Side-chain replacements in an antibody Fv directed at a bacterial plasmid stabilization protein

The target is a bacterial plasmid stabilization protein: MKILFSKKAEKYLASLPPRIALHILDRIQKIPEGDIKPLSGRKGEYRLRMGKYRVLFFIEKEDIYVVKIDTRGDIYKH

The starting Fv, numbered sequentially along each chain, is: VH: QVQLQQPGSELVRPGASVKLSCKASGYTFTNYDIHWVKQRPGQGLEWIGNIIPRFGSTNYNEKFKRKATLTVDTSSNTAYMELSSLTSEDSAVYFCTVLSSDYWGQGTSVTVSS VL: DVVMTQTPLSLPVSLGDQASISCRSSQSLLDEFDINRLHWYLQKPGQSPKLLIYKASNRESGVPDRFSGSGSGTDFTLKISRVEAEDLGVYFCSQSYQFPYTFGGGTKLEIK

Folding the sequences together gives this model.
């Protein structure tokens, strides 16, 4: 299982305090554990909620593809 | 070893419904989506939709949204597709598949005859 | 919907020939991860499709190296360097960029 990040998701992680970024990464690694819901979208995407943070992702060939990370309201504004 | 077991054929009347089964074994059923694909004789492949067993949530090709209903029974590791209001255009082979791992059922041949 | 246009429809060959199959998409299949979400399948009579090439150019496990995939964006090619009898059947391209997933119309590879 690999975790891949879009350029947008990488940039957002780099903007966070390191402690918060590592915590987000830890929760992503534990998928499918956590507060996860499927979303309507172009390709069977999911949202992982982590406090005020949202992780938009999909799964393909057992790999996790992190499309976007942001705060609650912003993740739904593609 | 991974298996997706489908019945070989179904003969049905126009206007009726049929419920096709896809029994999974050899992997953790709730970890992978099940997709359904239609193939008419001598024609290409059409994606019908998928179901996510952990949530029971579905995504449908709009073309099939009023034709197909996807469900799962996680206690028996079985996915189902019900096709309603059957016409001759529904005569086809229907595959279930775990696309992420390239596992396919052998397909169920549905024949709609008057 | 993403339209997948596959050519030729029929490709008659002699054993040992090179074969080339084209697939065009109505929009780019290159995603935000710089991955082309384009795949190639072979279907033999009475069988399910079998994956040959995924993400445009990656051979699936057990697929001979005479199969190669290339292309990016909207134009993709499957090549078979020396056709063998076991390669005969119908080839499909498919996209997993967005729902609904869609397939090319198929190319029947057959003996002259």
């Amino acid at each position: 299982m690999k975790i891949l990040f879009s350029k947008k998701a990488e940039k957002y992680l780099a903007s966070l305090p390191p402690r918060i970024a590592l915590h987000i990464l830890d929760r992503i690694q534990k998928i499918p554990e956590g507060d996860i819901k499927p979303l309507s979208g172009r390709k069977g995407e999911y949202r992982l909620r982590m406090g005020k943070y949202r992780v938009l992702f999909f799964i393909e060939k057992e790999d996790i593809y992190v499309v976007k990370i942001d705060t609650r309201g912003d993740i739904y504004k593609h | 070893q991974v298996q997706l077991q489908q019945p070989g054929s179904e003969l049905v009347r126009p206007g009726a419904s049929v419920k096709l089964s896809c029994k999974a074994s050899g992997y953790t059923f709730t970890n992978y989506d099940i997709h359904w694909v239609k193939q008419r004789p001598g024609q290409g492949l059409e994606w019908i939709g998928n179901i996510i067993p952990r949530f029971g949530s579905t995504n449908y090709n709009e073309k099939f949204k009023r034709k197909a209903t996807l469900t799962v029974d996680t206690s028996s590791n079985t996915a189902y597709m019900e096709l309603s209001s059957l016409t001759s255009e529904d005569s086809a082979v229907y595959f279930c598949t775990v696309l992420s791992s390239d596992y396919w059922g052998q397909g169920t041949s549905v024949t709609v005859s008057s | 919907d993403v339209v997948m246009t596959q050519t030729p429809l029929s490709l008659p060959v002699s054993l040992g020939d090179q074969a080339s199959i084209s697939c065009r998409s109505s929009q780019s299949l290159l995603d935000e991860f710089d991955i082309n979400r384009l795949h190639w399948y072979l279907q033999k009579p009475g069988q399910s499709p079998k994956l040959l090439i995924y993400k445009a150019s990656n051979r699936e496990s057990g697929v001979p190296d005479r199969f190669s995939g290339s292309g990016s964006g909207t134009d993709f090619t499957l090549k078979i360097s020396r056709v063998e009898a076991e390669d005969l059947g119908v080839y499909f391209c498919s996209q997993s960029y967005q729902f609904p997933y869609t397939f090319g119309g198929g190319t029947k590879l057959e003996i002259k």

All structures and binding outcomes here are computational predictions, and none has been measured.

The first variant carries VH F55→L, replacing a ring that rests against target I36, P38 and Y46. Compared with the starting design, it shows essentially no change in predicted affinity. Leucine retains only the Y46 contact, suggesting that the other two contribute little. The starting Fv remains the working design.

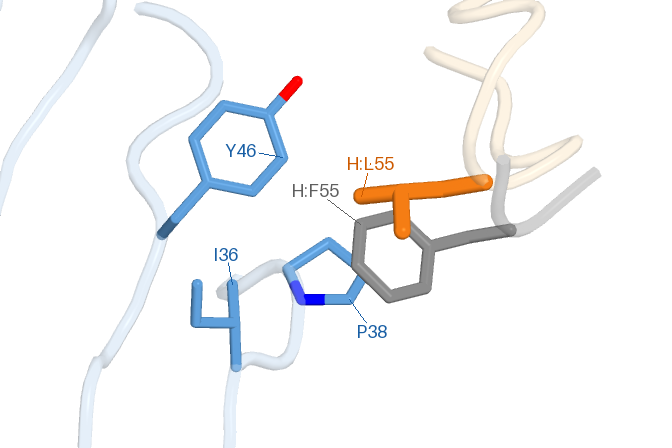
VH F55→L beside target I36, P38 and Y46, with the old side chain gray, the new one orange and target residues blue. The close-ups each come from a single predicted structure, whose polar contacts are dashed; only those that persist from model to model count as bonds in the text.

VL Y54→E replaces a framework tyrosine that grazes target K61. Predicted binding improves, and the variant becomes the working design. The glutamate forms a salt bridge with K61, which in this setting may outweigh its proximity to the like-charged target E60.

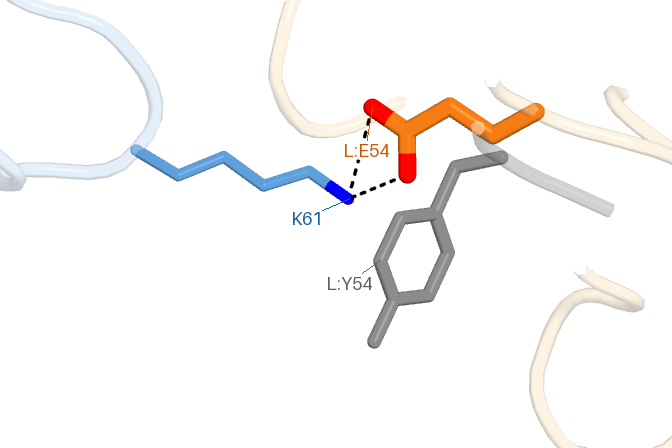
VL Y54→E beside target K61.

VL Y97→L/Q98→A/F99→S alters three CDR-L3 residues that all touch target R42, Y97 and F99 through backbone hydrogen bonds; F99 also lies against target K43 and G44. This variant is predicted to be a far weaker binder than the working design and is discarded. Both hydrogen bonds disappear, and only S99 stays in close contact with R42. The larger side chains may hold the loop in position, although their individual effects are not separated.

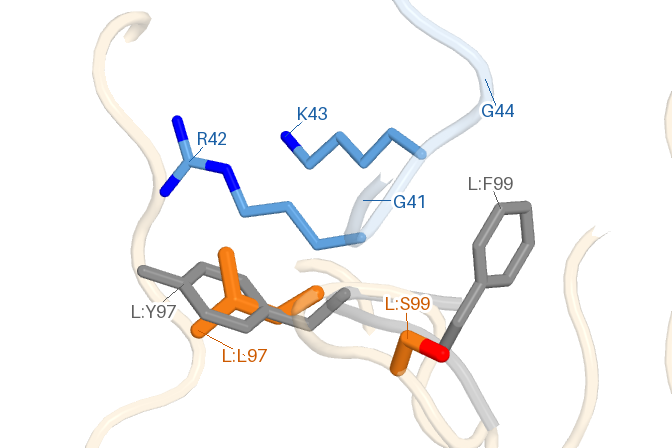
VL Y97→L/F99→S beside target G41, R42, K43 and G44.

VL F33→D replaces a CDR-L1 ring nestled among target L4, F5, S6, F58, Y65, V66 and V67. It counts as a large setback for predicted binding and is not kept. No reliable bound arrangement emerges, probably because burying a carboxylate in this largely nonpolar patch strips away its water without compensation.

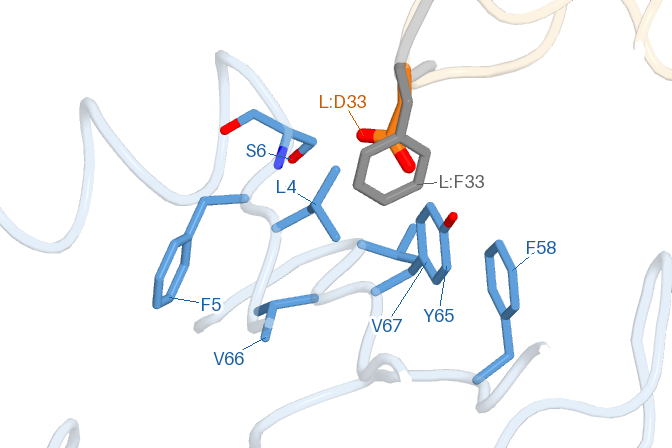
VL F33→D laid onto the earlier pose, near target L4, F5, F58 and Y65.

VL K55→F removes a CDR-L2 lysine that forms a salt bridge with target E60 and a hydrogen bond with target Y65. Built from the working design, the variant is modelled as the weaker binder and is dropped. Phenylalanine only brushes E60, and new VH contacts with target K61 and E62 apparently cannot make up for the lost polar interactions.

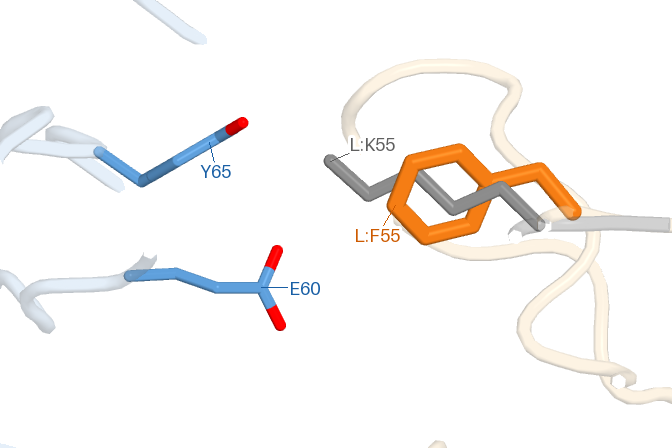
VL K55→F beside target E60 and Y65.

Modelled next is VL F33→L, which exchanges the ring in the patch around target F5, F58 and Y65 for a branched aliphatic group. It appears to impair predicted binding severely, so F33 stays. Leucine reaches the same residues except target V66, while elsewhere VL D1 takes over from VL E32 in pairing with target R42. Hydrophobicity alone seems insufficient, and the broad, flat ring probably fills the site better.

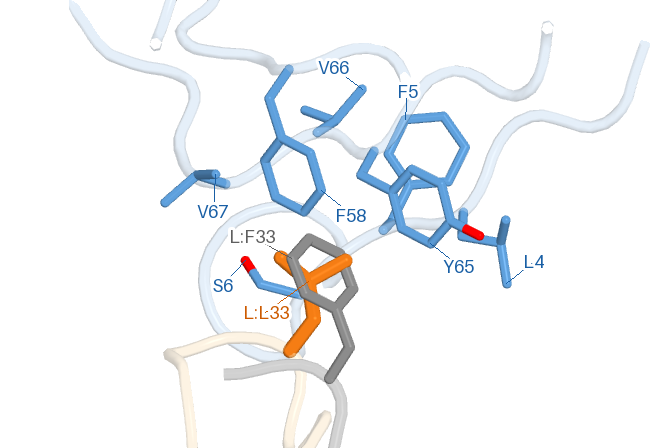
VL F33→L among target L4, F5, F58, Y65 and V66.

VL F33→G removes the side chain from that same nonpolar patch altogether. Relative to the working design, the variant shows a large loss of predicted affinity and is set aside. It cannot be placed on the target with confidence. Glycine presumably leaves the patch uncovered and may also loosen CDR-L1.

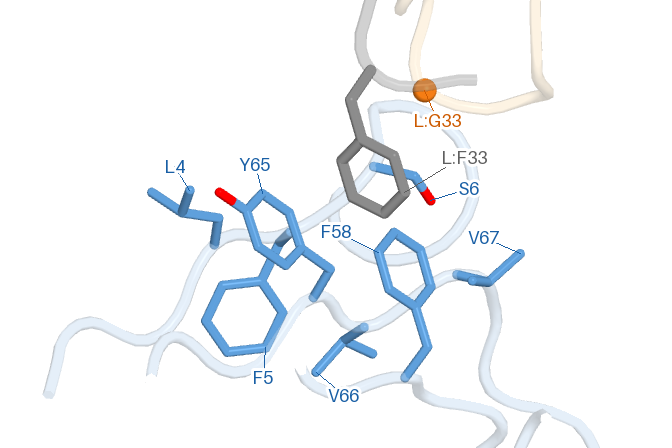
VL F33→G among target L4, F5, F58 and Y65.

In VH T28→N/Y32→Q/I52→L, the original threonine has no stable target contact, the tyrosine touches and hydrogen-bonds to target E62, and the isoleucine rests on target Y46. In computed binding the variant is improved, and it becomes the working design. N28 makes no lasting contact, Q32 touches E62 without the hydrogen bond, and L52 still meets Y46. VH N31 now reaches E62, VH F55 exchanges target P38 for P32 and I59, and VL R37 leaves target F58. The gain may reflect this resettling, but no single replacement can be credited.

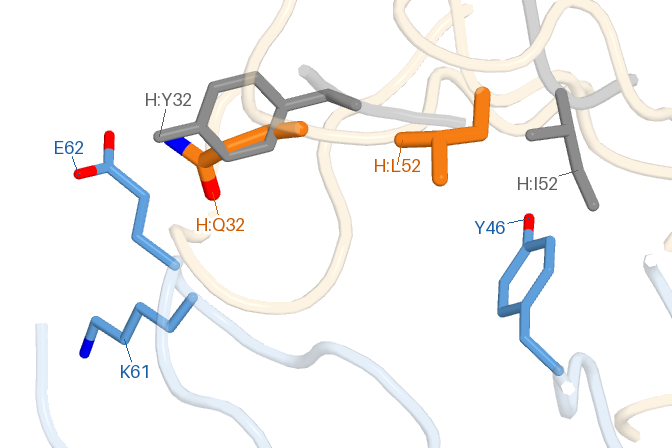
VH Y32→Q/I52→L beside target Y46, K61 and E62.

VL E32→V replaces a glutamate that pairs with target R42 but also sits near the acidic target E45. The variant is a stronger predicted binder than the working design and takes its place. Valine lies against target S6, and VL Y97 and F99 gain packing with target K43 and R42, respectively, although VL S96 loses its hydrogen bond to K43. VL R37 also no longer lies close to the like-charged K43. Reduced repulsion and closer packing plausibly outweigh the lost salt bridge.

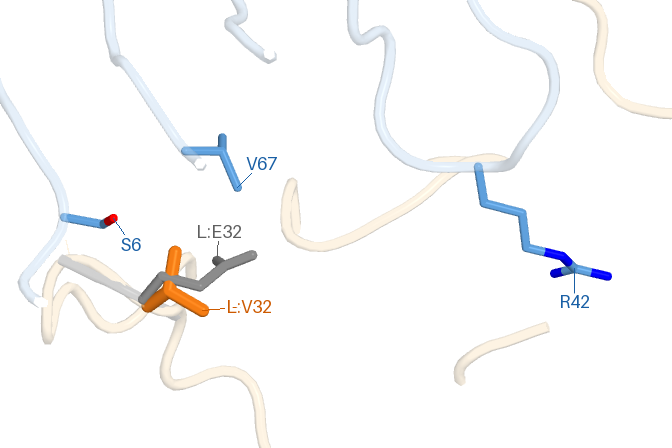
VL E32→V beside target S6, R42 and V67.

VL F33→L is now made next to V32, where the ring still contacts target L4 to S6, F58 and Y65 to V67. The prediction marks it as a heavy loss for binding, and it is rejected. Leucine misses both V66 and V67, and a new contact between VL I35 and target Y65 does not appear to compensate. Incomplete filling is the likely cause in both backgrounds.

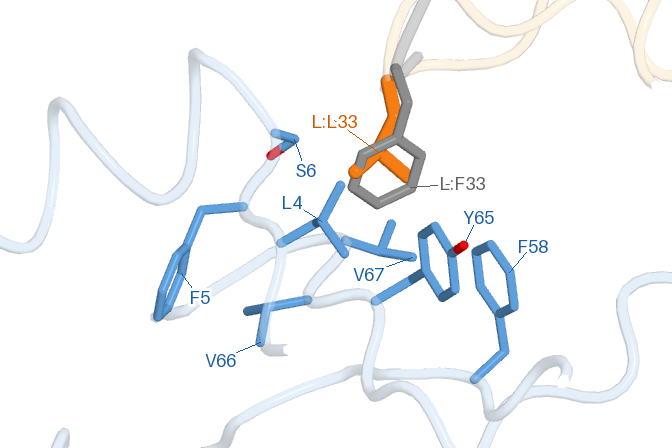
VL F33→L among target F5, F58, Y65, V66 and V67.

VL E54→Y restores the original tyrosine in place of a glutamate that by now has no persistent target contact. The resulting Fv is predicted to bind neither more strongly nor more weakly, and E54 is retained. Tyrosine makes no stable contact either, so the earlier advantage of glutamate seems to have depended on a K61 salt bridge that has since lapsed.

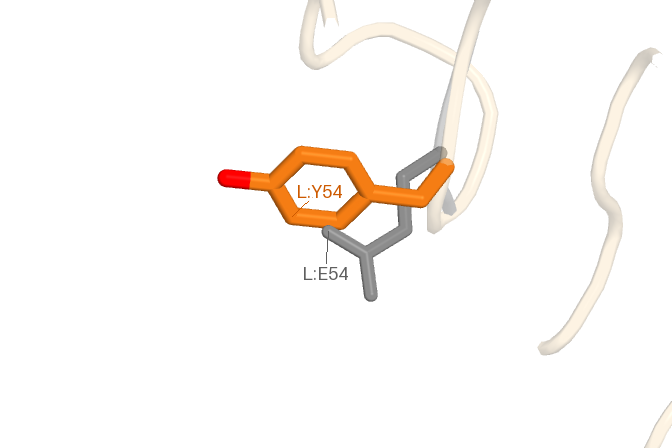
VL E54→Y, with no target residue near enough to be drawn.

The next model carries VL F33→D/Y97→R/F99→S, changing the ring in the nonpolar patch, a tyrosine hydrogen-bonded to target K43, and a phenylalanine against target R42 and G44. Binding is expected to be greatly impaired, and the variant is not carried forward. No dependable pose is found. F33→D was very damaging alone and could suffice to explain this.

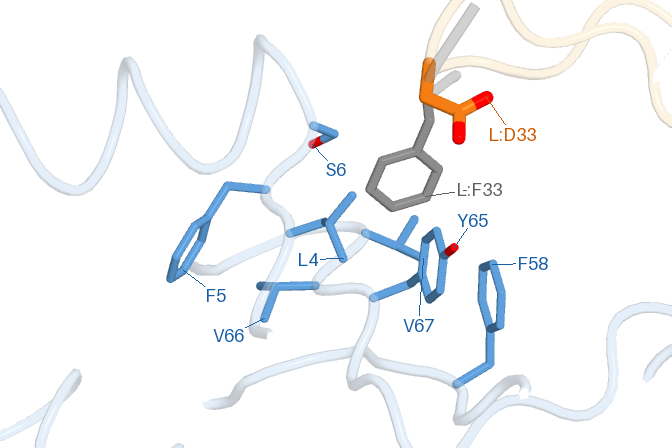
VL F33→D laid onto the earlier pose, near target F5, F58, Y65 and V67.

VH L52→I returns the CDR-H2 residue resting on target Y46 to its starting identity. Against the working design, it shows no appreciable change in predicted affinity, and L52 stays. Isoleucine meets Y46 as well, suggesting that either isomer serves and that the earlier VH gain owed more to position 28, position 32 or both.

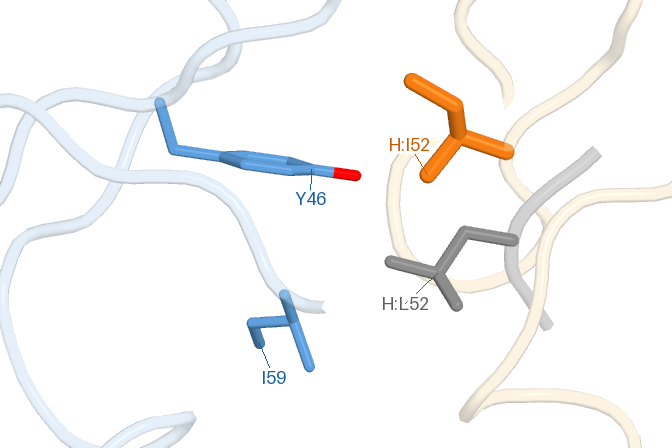
VH L52→I beside target Y46 and I59.

VH Q32→L is combined with VL F33→Y/F99→Q. The glutamine only skims target K61, F33 occupies the nonpolar patch, and F99 contacts target R42 and G44. Predicted binding is sharply impaired, and the working design is unchanged. The variant has no well-defined pose. The patch may not accommodate a tyrosine hydroxyl, but the other replacements could equally be responsible.

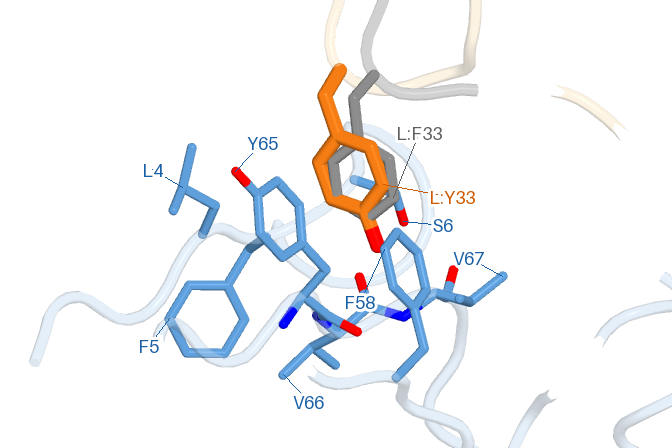
VL F33→Y among target L4, F5, F58 and Y65.

VL D34→Q/F99→L/P100→E replaces an aspartate in marginal contact with target K7, the ring against target R42 and G44, and a proline with no regular target partner. This variant is computed to be a much weaker binder than the working design and is discarded. No trustworthy complex results. Losing both ring and proline may distort CDR-L3, though none of the replacements is tested alone.

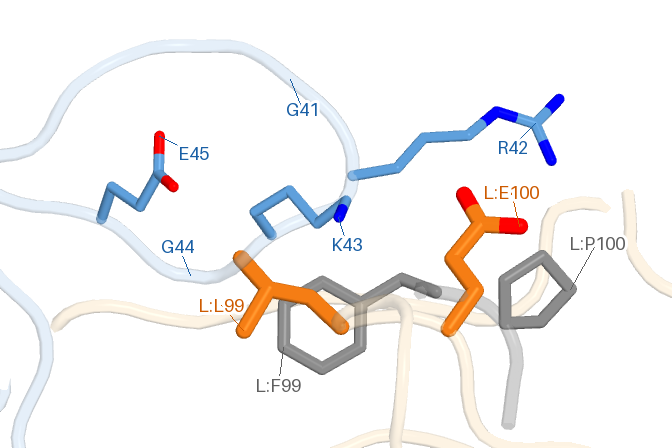
VL F99→L/P100→E laid onto the earlier pose, beside target G41 to E45.

VL K55→L/Y97→R/Q98→Y changes the lysine paired with target E60, the tyrosine bonded to target K43, and a glutamine lying along target R42 and K43. It rates as a major loss in predicted binding and is not adopted. Its placement on the target is unresolved. Removing the salt bridge and bringing arginine toward two basic residues are both plausible causes.

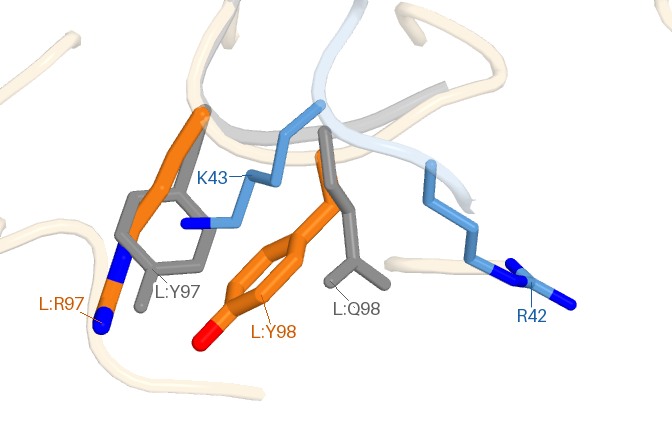
VL Y97→R/Q98→Y laid onto the earlier pose, beside target R42 and K43.

VL F99→R changes only the residue that lies against target R42 and G44 and shares a backbone hydrogen bond with R42. Set beside the working design, it is by far the weaker predicted binder, so F99 is kept. The Fv adopts a different pose, with R99 meeting target Q29, K30 and E33. A positive charge is probably unwelcome beside target R42 and K43, and the ring's packing is lost too.

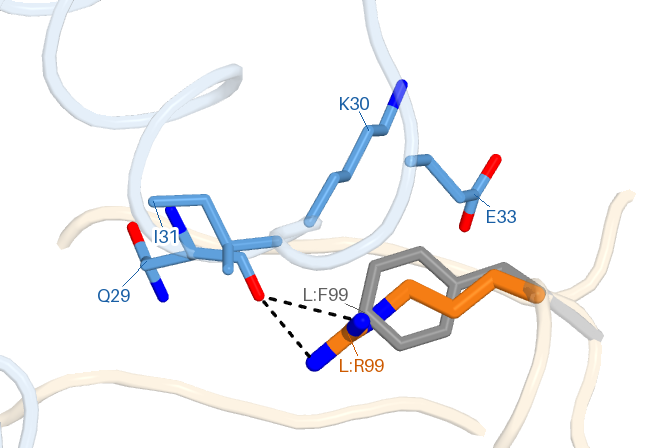
VL F99→R with the old binder laid onto the new pose, beside target Q29, K30, I31 and E33.

Modelled here is VL F33→R, which substitutes a long, basic side chain for the ring among target L4, F5, F58 and Y65. It appears to weaken predicted binding drastically and is not retained. No credible pose is obtained, consistent with a patch that tolerates neither sign of charge.

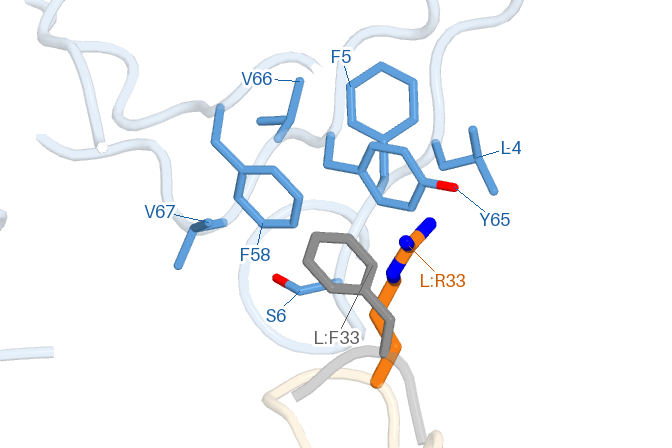
VL F33→R laid onto the earlier pose, near target L4, F5, F58 and Y65.

The best design overall carries VH T28→N/Y32→Q/I52→L and VL E32→V/Y54→E. It has a confidently modelled interface and is predicted to bind far better than the starting Fv.

Its sequence is: VH: QVQLQQPGSELVRPGASVKLSCKASGYNFTNQDIHWVKQRPGQGLEWIGNILPRFGSTNYNEKFKRKATLTVDTSSNTAYMELSSLTSEDSAVYFCTVLSSDYWGQGTSVTVSS VL: DVVMTQTPLSLPVSLGDQASISCRSSQSLLDVFDINRLHWYLQKPGQSPKLLIEKASNRESGVPDRFSGSGSGTDFTLKISRVEAEDLGVYFCSQSYQFPYTFGGGTKLEIK

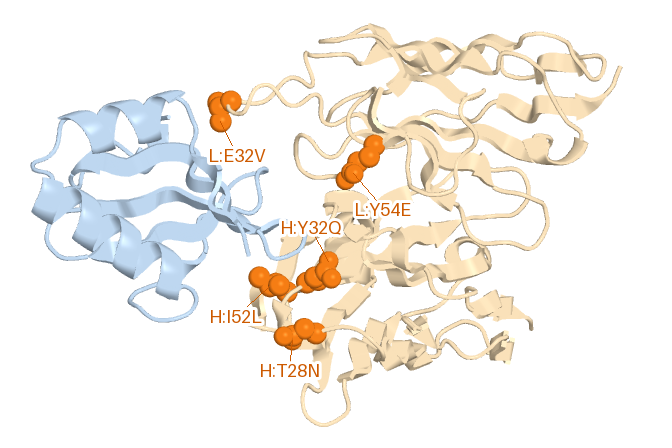
The whole final complex, with the target pale blue, the binder pale orange and side chains that differ from the start as orange spheres.

The predictions favor, above all, phenylalanine at VL 33, seated in the target patch formed by L4, F5, S6, F58 and Y65 to V67. Leucine, glycine, aspartate and arginine all fare much worse there. They also favor keeping VL Y97, Q98 and F99 against the target loop from R42 to G44, with an aromatic ring and its backbone hydrogen bond at position 99, although the evidence for 97 and 98 comes only from combined replacements. Target E60 is met by the basic VL R37 and K55, and lysine is preferred to phenylalanine at 55.

The VH contacts around target Y46 appear more forgiving, accepting leucine or isoleucine at 52 and phenylalanine or leucine at 55. At VL 32 a small nonpolar residue is favored over glutamate, while the benefit of an acid at VL 54 depends on the surrounding design. The changes to avoid, by these predictions, are shrinking or charging the VL 33 side chain, stripping the CDR-L3 aromatics, and placing positive charge against target R42 and K43.